Researcher: How does a binder grip a surface where aromatic rings and prolines lie among charged side chains? That is the problem at this largely beta-stranded site on immunity protein Imm1 from Blastococcus haudaquaticus.

The target is: MKASDSVRRSLDSYFARHDLDAAIEVLSAAEEDGNLELKISNRAAGSASVTVLVAPFEDDRYGIYIFIGEDQSPIEIEGPLNIGRAECRPALEDLADVMDSVLAGEVYEEFDEDGDFVACGIWDPERSDDESDGVRRRMFKAWT

The starting nanobody is: EVQLVESGGGLVQAGGSLRLSCVASGITYRIPFMAWYRQPPGNERDWVATIIGDFKRYADSVKGRFTVSRDNAKNTLYLQMNSLEPEDTATYYCWDHDNNIWGQGTLVTVSS

Modeller: It has to cover the oily patches without stranding the charges. Every structure and binding outcome here is computed rather than measured. Numbering runs sequentially along each chain, not by an antibody scheme. Each variant is built on the baseline, the best design so far.

Researcher: Would Tyr29Asn and Phe33Ile in CDR1, with Gly53Phe and Phe55Trp in CDR2, give me a better binder?

Modeller: No, a worse one is predicted. The original Phe33 rests against the target's Tyr65 and Pro74, and Phe55 against its Glu37 and Leu53. The variant cannot be placed reliably, so its contacts are unknown.

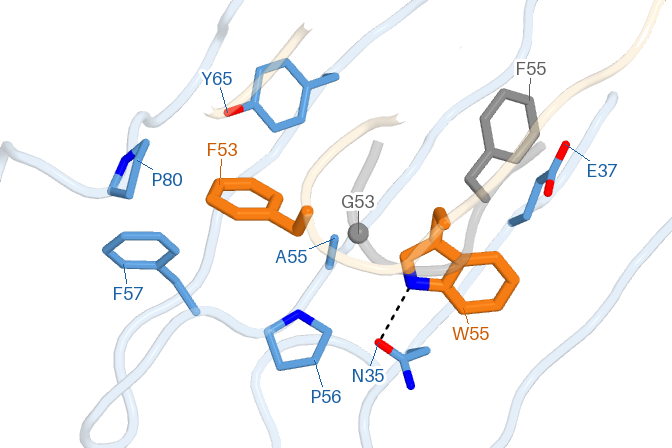
Phe55Trp and Gly53Phe near target Glu37 and Phe57, with old side chains gray, new ones orange and target residues blue. Throughout, dashed lines are the polar contacts of just the one model drawn; only those that persist from model to model count as bonds in the text.

Researcher: Say what Ile52Phe and Asp54Gln in CDR2 do to the interaction.

Modeller: They are predicted to loosen it. Ile52 sits against the target's Leu53 and Tyr65, while Asp54 only grazes its Asn35. A ring may be too bulky at 52, but there is no dependable pose to check.

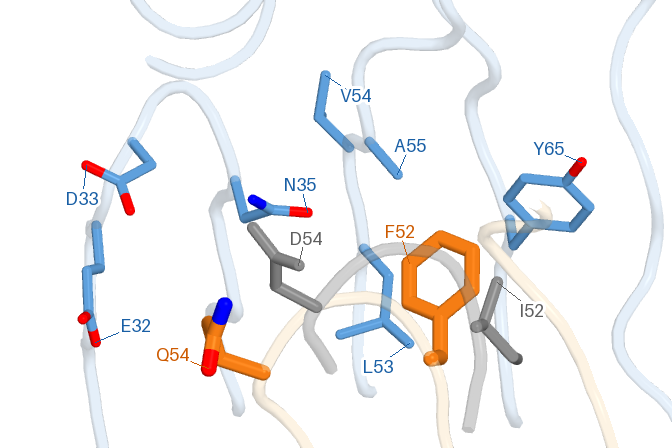
Ile52Phe and Asp54Gln near target Asn35, Leu53 and Tyr65.

Researcher: Is the binder worse after Arg30Glu in CDR1 and Asp54Leu?

Modeller: No, predicted binding is far better, and this becomes the baseline. The pose shifts, and position 30 trades a salt bridge to the target's Glu58 for one to its Arg61. Leu54 lies against the target's Pro56 and Phe57, a natural setting for a nonpolar side chain, and forms a backbone-to-backbone hydrogen bond with that proline. Either substitution could drive the gain.

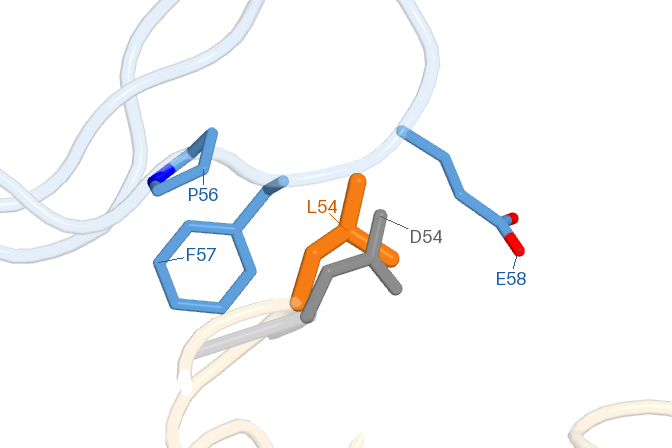
Asp54Leu near target Pro56 and Phe57, with the old binder laid onto the new pose.

Researcher: Where does a variant with Glu30Trp, Phe33Met, Gly53Ala and Arg57Thr land relative to the baseline?

Modeller: Far below it in predicted binding, with no trustworthy placement. It removes the charges that pair Glu30 with target Arg61 and CDR2's Arg57 with target Glu37, which may contribute.

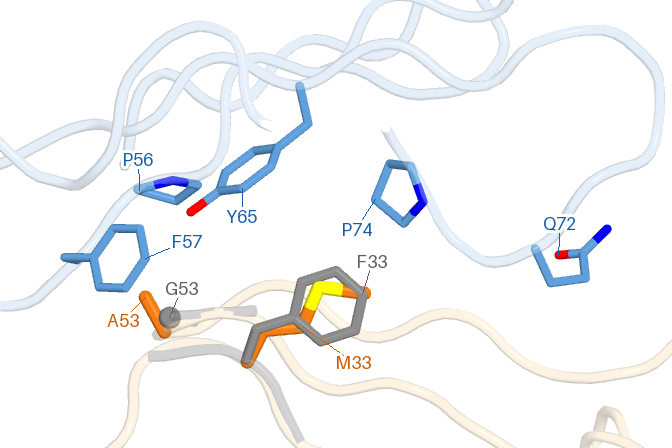
Phe33Met and Gly53Ala near target Phe57 and Pro74, overlaid on the earlier pose.

Researcher: How does His97Phe in CDR3 compare with the baseline in affinity?

Modeller: It is predicted to outperform it, and is carried forward. Histidine only brushes the target's Ser73 and Pro74, whereas phenylalanine settles against its Pro74 and Glu76. The larger, less polar ring probably covers the proline better. The binder's Arg57 also gains a hydrogen bond to target Gln72.

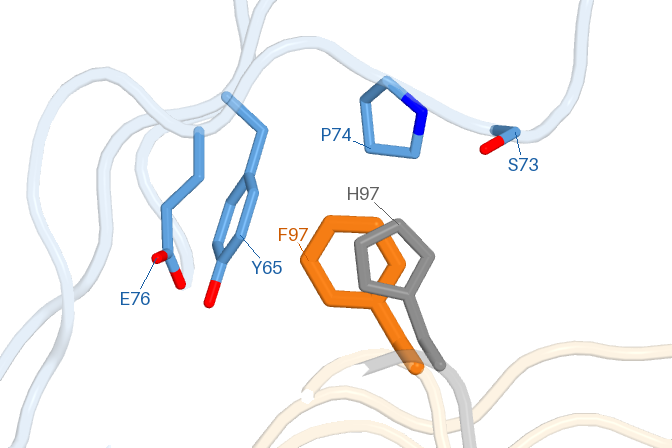
His97Phe near target Ser73, Pro74 and Glu76.

Researcher: Could Glu30Leu, Gly53Phe, Arg57Phe and Phe97Tyr cost the binder some grip?

Modeller: Yes, the modelled grip loosens greatly. Leucine and phenylalanine cannot keep the salt bridges to the target's Arg61 and Glu37. No clear pose emerges, and the effect of the added hydroxyl at 97 cannot be separated out.

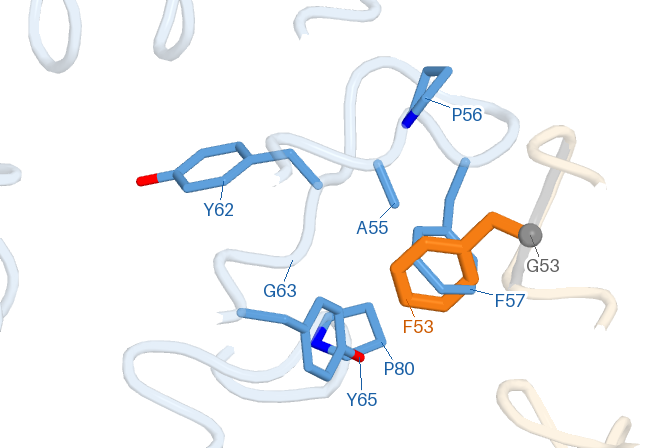
Gly53Phe near target Pro56, Phe57 and Tyr65, overlaid on the earlier pose.

Researcher: Would ordering Gly53Glu with Arg57Gln get me a better binder?

Modeller: No, a far worse one is expected, and its placement is uncertain. Neutral glutamine cannot form a salt bridge with target Glu37. Gly53 skims the target's Pro56 and Phe57, where a charged side chain may fit poorly.

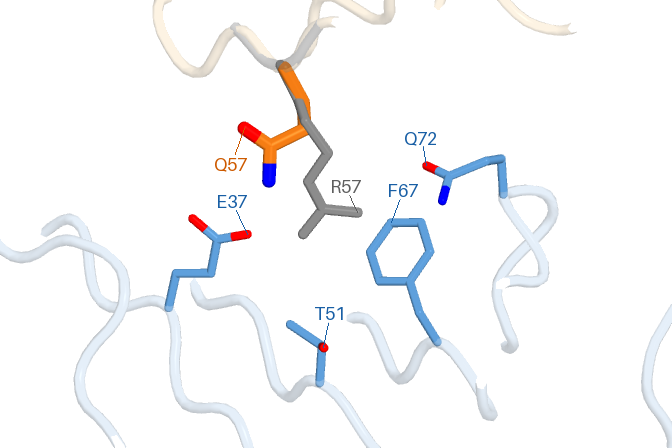
Arg57Gln near target Glu37, Phe67 and Gln72, overlaid on the earlier pose.

Researcher: What do Leu54Val, Phe55Leu, Arg57Lys and Phe97Gln do to the interaction?

Modeller: They loosen it sharply in the prediction, leaving the pose unresolved. Lysine keeps the positive charge, but the other side chains shrink, plausibly uncovering the target's Pro56, Leu53 and Pro74. Charge at 57 is not enough to preserve this interface.

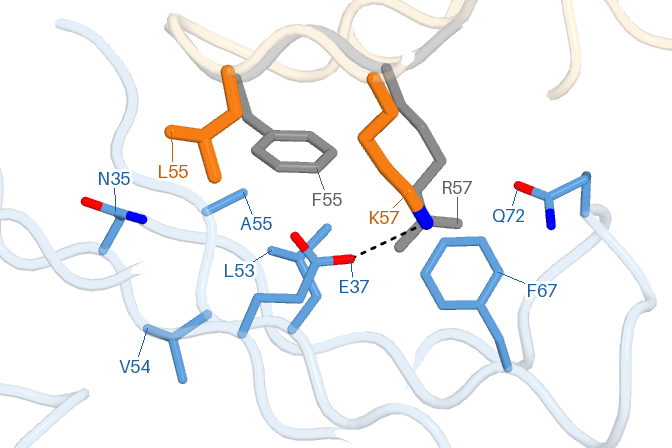
Phe55Leu and Arg57Lys near target Glu37, Leu53 and Phe67.

Researcher: Is the binder worse after Glu30Met, Arg57Ile, Phe97His and Asp98Leu?

Modeller: Yes, computed binding is far worse. In a shifted pose, His97 hydrogen-bonds to target Glu76, and CDR3's Leu98 meets target Phe57 and Pro80. But Met30 hardly reaches target Phe57, and Ile57 simply leans on target Gln72. Losing both salt bridges may outweigh the new contacts.

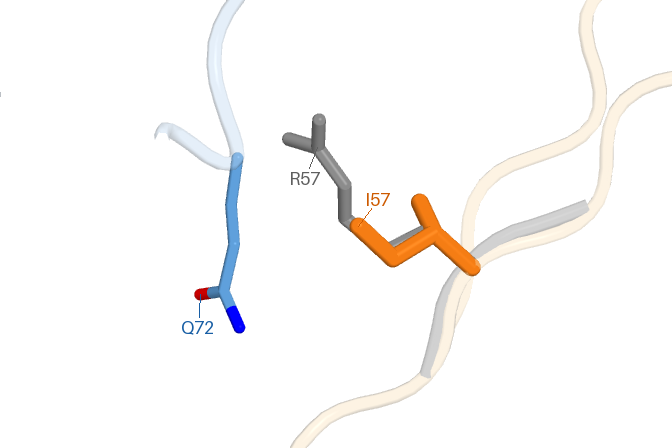
Arg57Ile near target Gln72, with the old binder laid onto the new pose.

Researcher: Where does Glu30Tyr alone land?

Modeller: Far below the baseline in predicted affinity. The salt bridge to target Arg61 gives way to a ring contact with target Phe57. The binder shifts, parting its Pro32 from target Pro80 and its Phe33 from target Pro74. The cost could come from the lost charge pair, the repositioning or both.

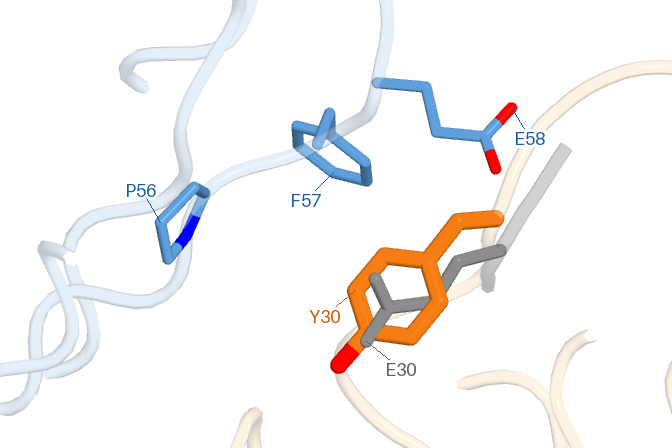
Glu30Tyr near target Phe57, with the old binder laid onto the new pose.

Researcher: How does affinity compare after Pro32Arg, Leu54Asp, Phe55Tyr and Phe97Lys?

Modeller: It is predicted to fall short of the baseline. Arg32 in CDR1 adds a salt bridge to target Glu76, and Tyr55 a hydrogen bond to target Glu37. However, Asp54 keeps only the backbone bond, losing leucine's contact with target Pro56 and Phe57, and Lys97 puts a charge beside target Pro74. The polar gains may not repay the lost nonpolar cover.

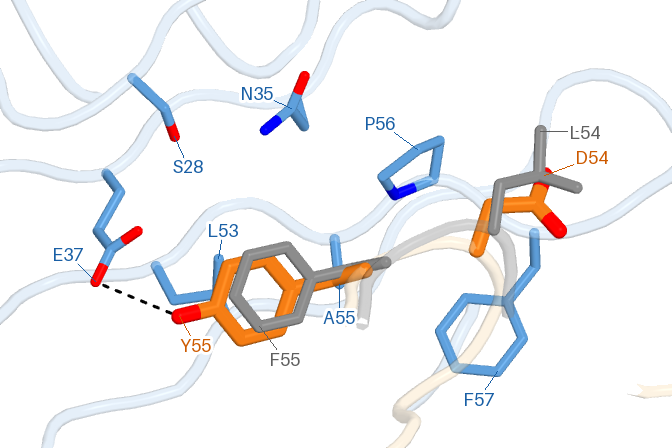
Phe55Tyr and Leu54Asp near target Glu37, Pro56 and Phe57.

Researcher: Could Pro32Ile, Gly53Lys, Arg57Ile and Trp95Leu weaken the grip?

Modeller: Yes, the expected grip is much weaker, with no credible pose. In the baseline, Pro32 touches target Phe57 and Pro80, and CDR3's Trp95 touches target Ser73. Both change along with Gly53 and the salt-bridging Arg57, so the cause stays open.

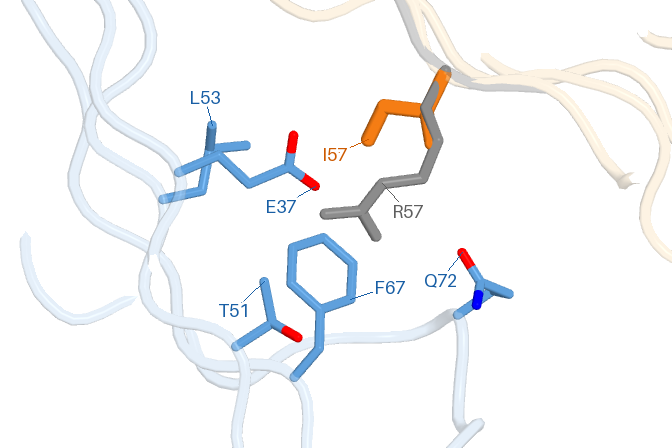
Arg57Ile near target Glu37, Phe67 and Gln72, overlaid on the earlier pose.

Researcher: Would Ile52Leu, Leu54Tyr, Arg57Ser and Asp98Phe make a better binder?

Modeller: No, a far worse one by prediction. Serine is probably too short to replace arginine's contacts with target Glu37, Phe67 and Gln72, and the binder's surface against target Phe57 is reshaped too. Without a reliable structure, that remains inference.

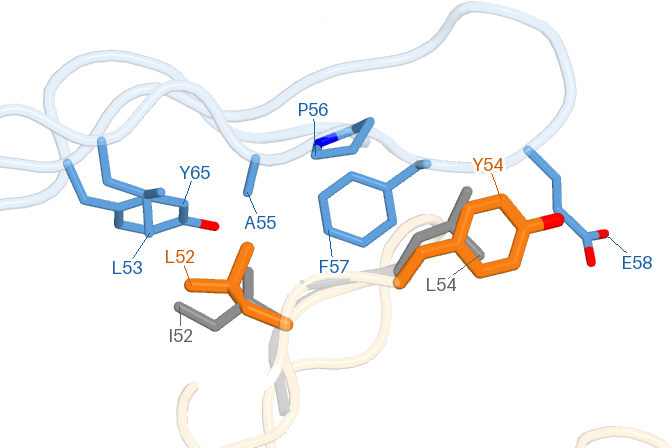
Ile52Leu and Leu54Tyr near target Ala55, Pro56 and Phe57, overlaid on the earlier pose.

Researcher: Say what Ile31Tyr, Ile52Val, Phe55Tyr and Asp98Tyr do to the interaction.

Modeller: They are predicted to tighten it, making a new baseline. Ile31 in CDR1 has no steady contact, but Tyr31 nestles among the target's Phe57, Arg61, Pro80 and Leu81, hydrogen-bonding to its Asp59 and Arg61. Val52 keeps isoleucine's partners, and Tyr55 hydrogen-bonds to target Glu37. Tyr98 replaces a negative charge near target Glu76 with hydrogen bonds to that residue and target Tyr65.

No substitution can be credited alone. The binder also loses its Pro32 contacts and Glu30 salt bridge, so that bridge is not essential in every setting.

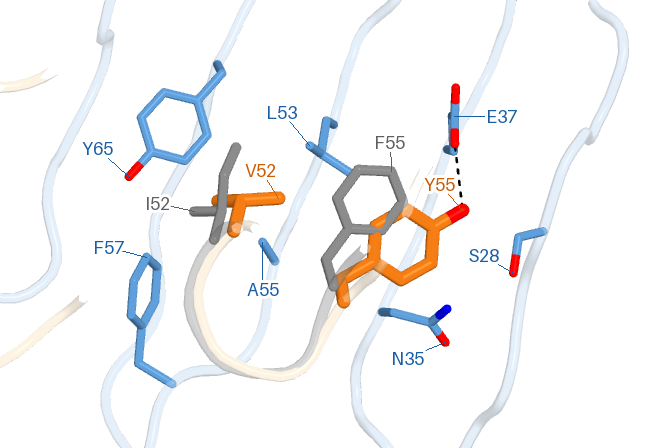
Phe55Tyr and Ile52Val near target Glu37, Leu53 and Tyr65.

Researcher: Is the binder worse after Gly53Arg and Tyr98Pro?

Modeller: Yes, modelled binding is far worse, and no pose is convincing. Proline cannot supply tyrosine's hydrogen bonds to target Tyr65 and Glu76, and may distort CDR3. Arginine may also crowd target Pro56 and Phe57.

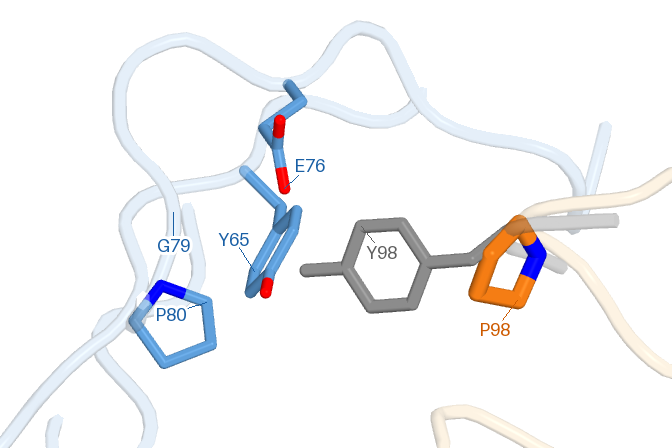
Tyr98Pro near target Tyr65 and Glu76, overlaid on the earlier pose.

Researcher: Which design is best overall?

Modeller: The one carrying Arg30Glu, Ile31Tyr, Ile52Val, Asp54Leu, Phe55Tyr, His97Phe and Asp98Tyr. It is predicted to bind far better than the start, with a confidently modelled interface.

Its sequence is: EVQLVESGGGLVQAGGSLRLSCVASGITYEYPFMAWYRQPPGNERDWVATIVGLYKRYADSVKGRFTVSRDNAKNTLYLQMNSLEPEDTATYYCWDFYNNIWGQGTLVTVSS

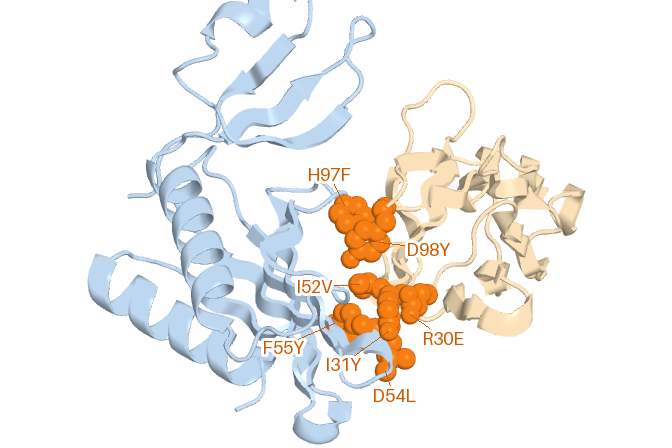
The final complex, with the target pale blue, the binder pale orange and side chains that differ from the start as orange spheres.

Researcher: What does this target want from a binder?

Modeller: The predictions favor nonpolar cover combined with well-placed polar groups. In CDR2, that means valine or isoleucine at 52 and leucine at 54 around target Phe57, with Tyr55 and Arg57 engaging target Glu37. In CDR3, they favor Phe97 over target Pro74, the only gain isolated to one substitution. Tyrosines at 31 and 98 offer both a ring and a hydrogen-bonding group beside target charges, while the binder's Phe33, Trp47 and Trp95 add supporting contacts.

They favor glutamate over tyrosine at 30, and argue against charges at 54 and 97. Replacing Gly53 or Arg57 also looks risky: every variant that does so is predicted to bind worse, though always with other substitutions present.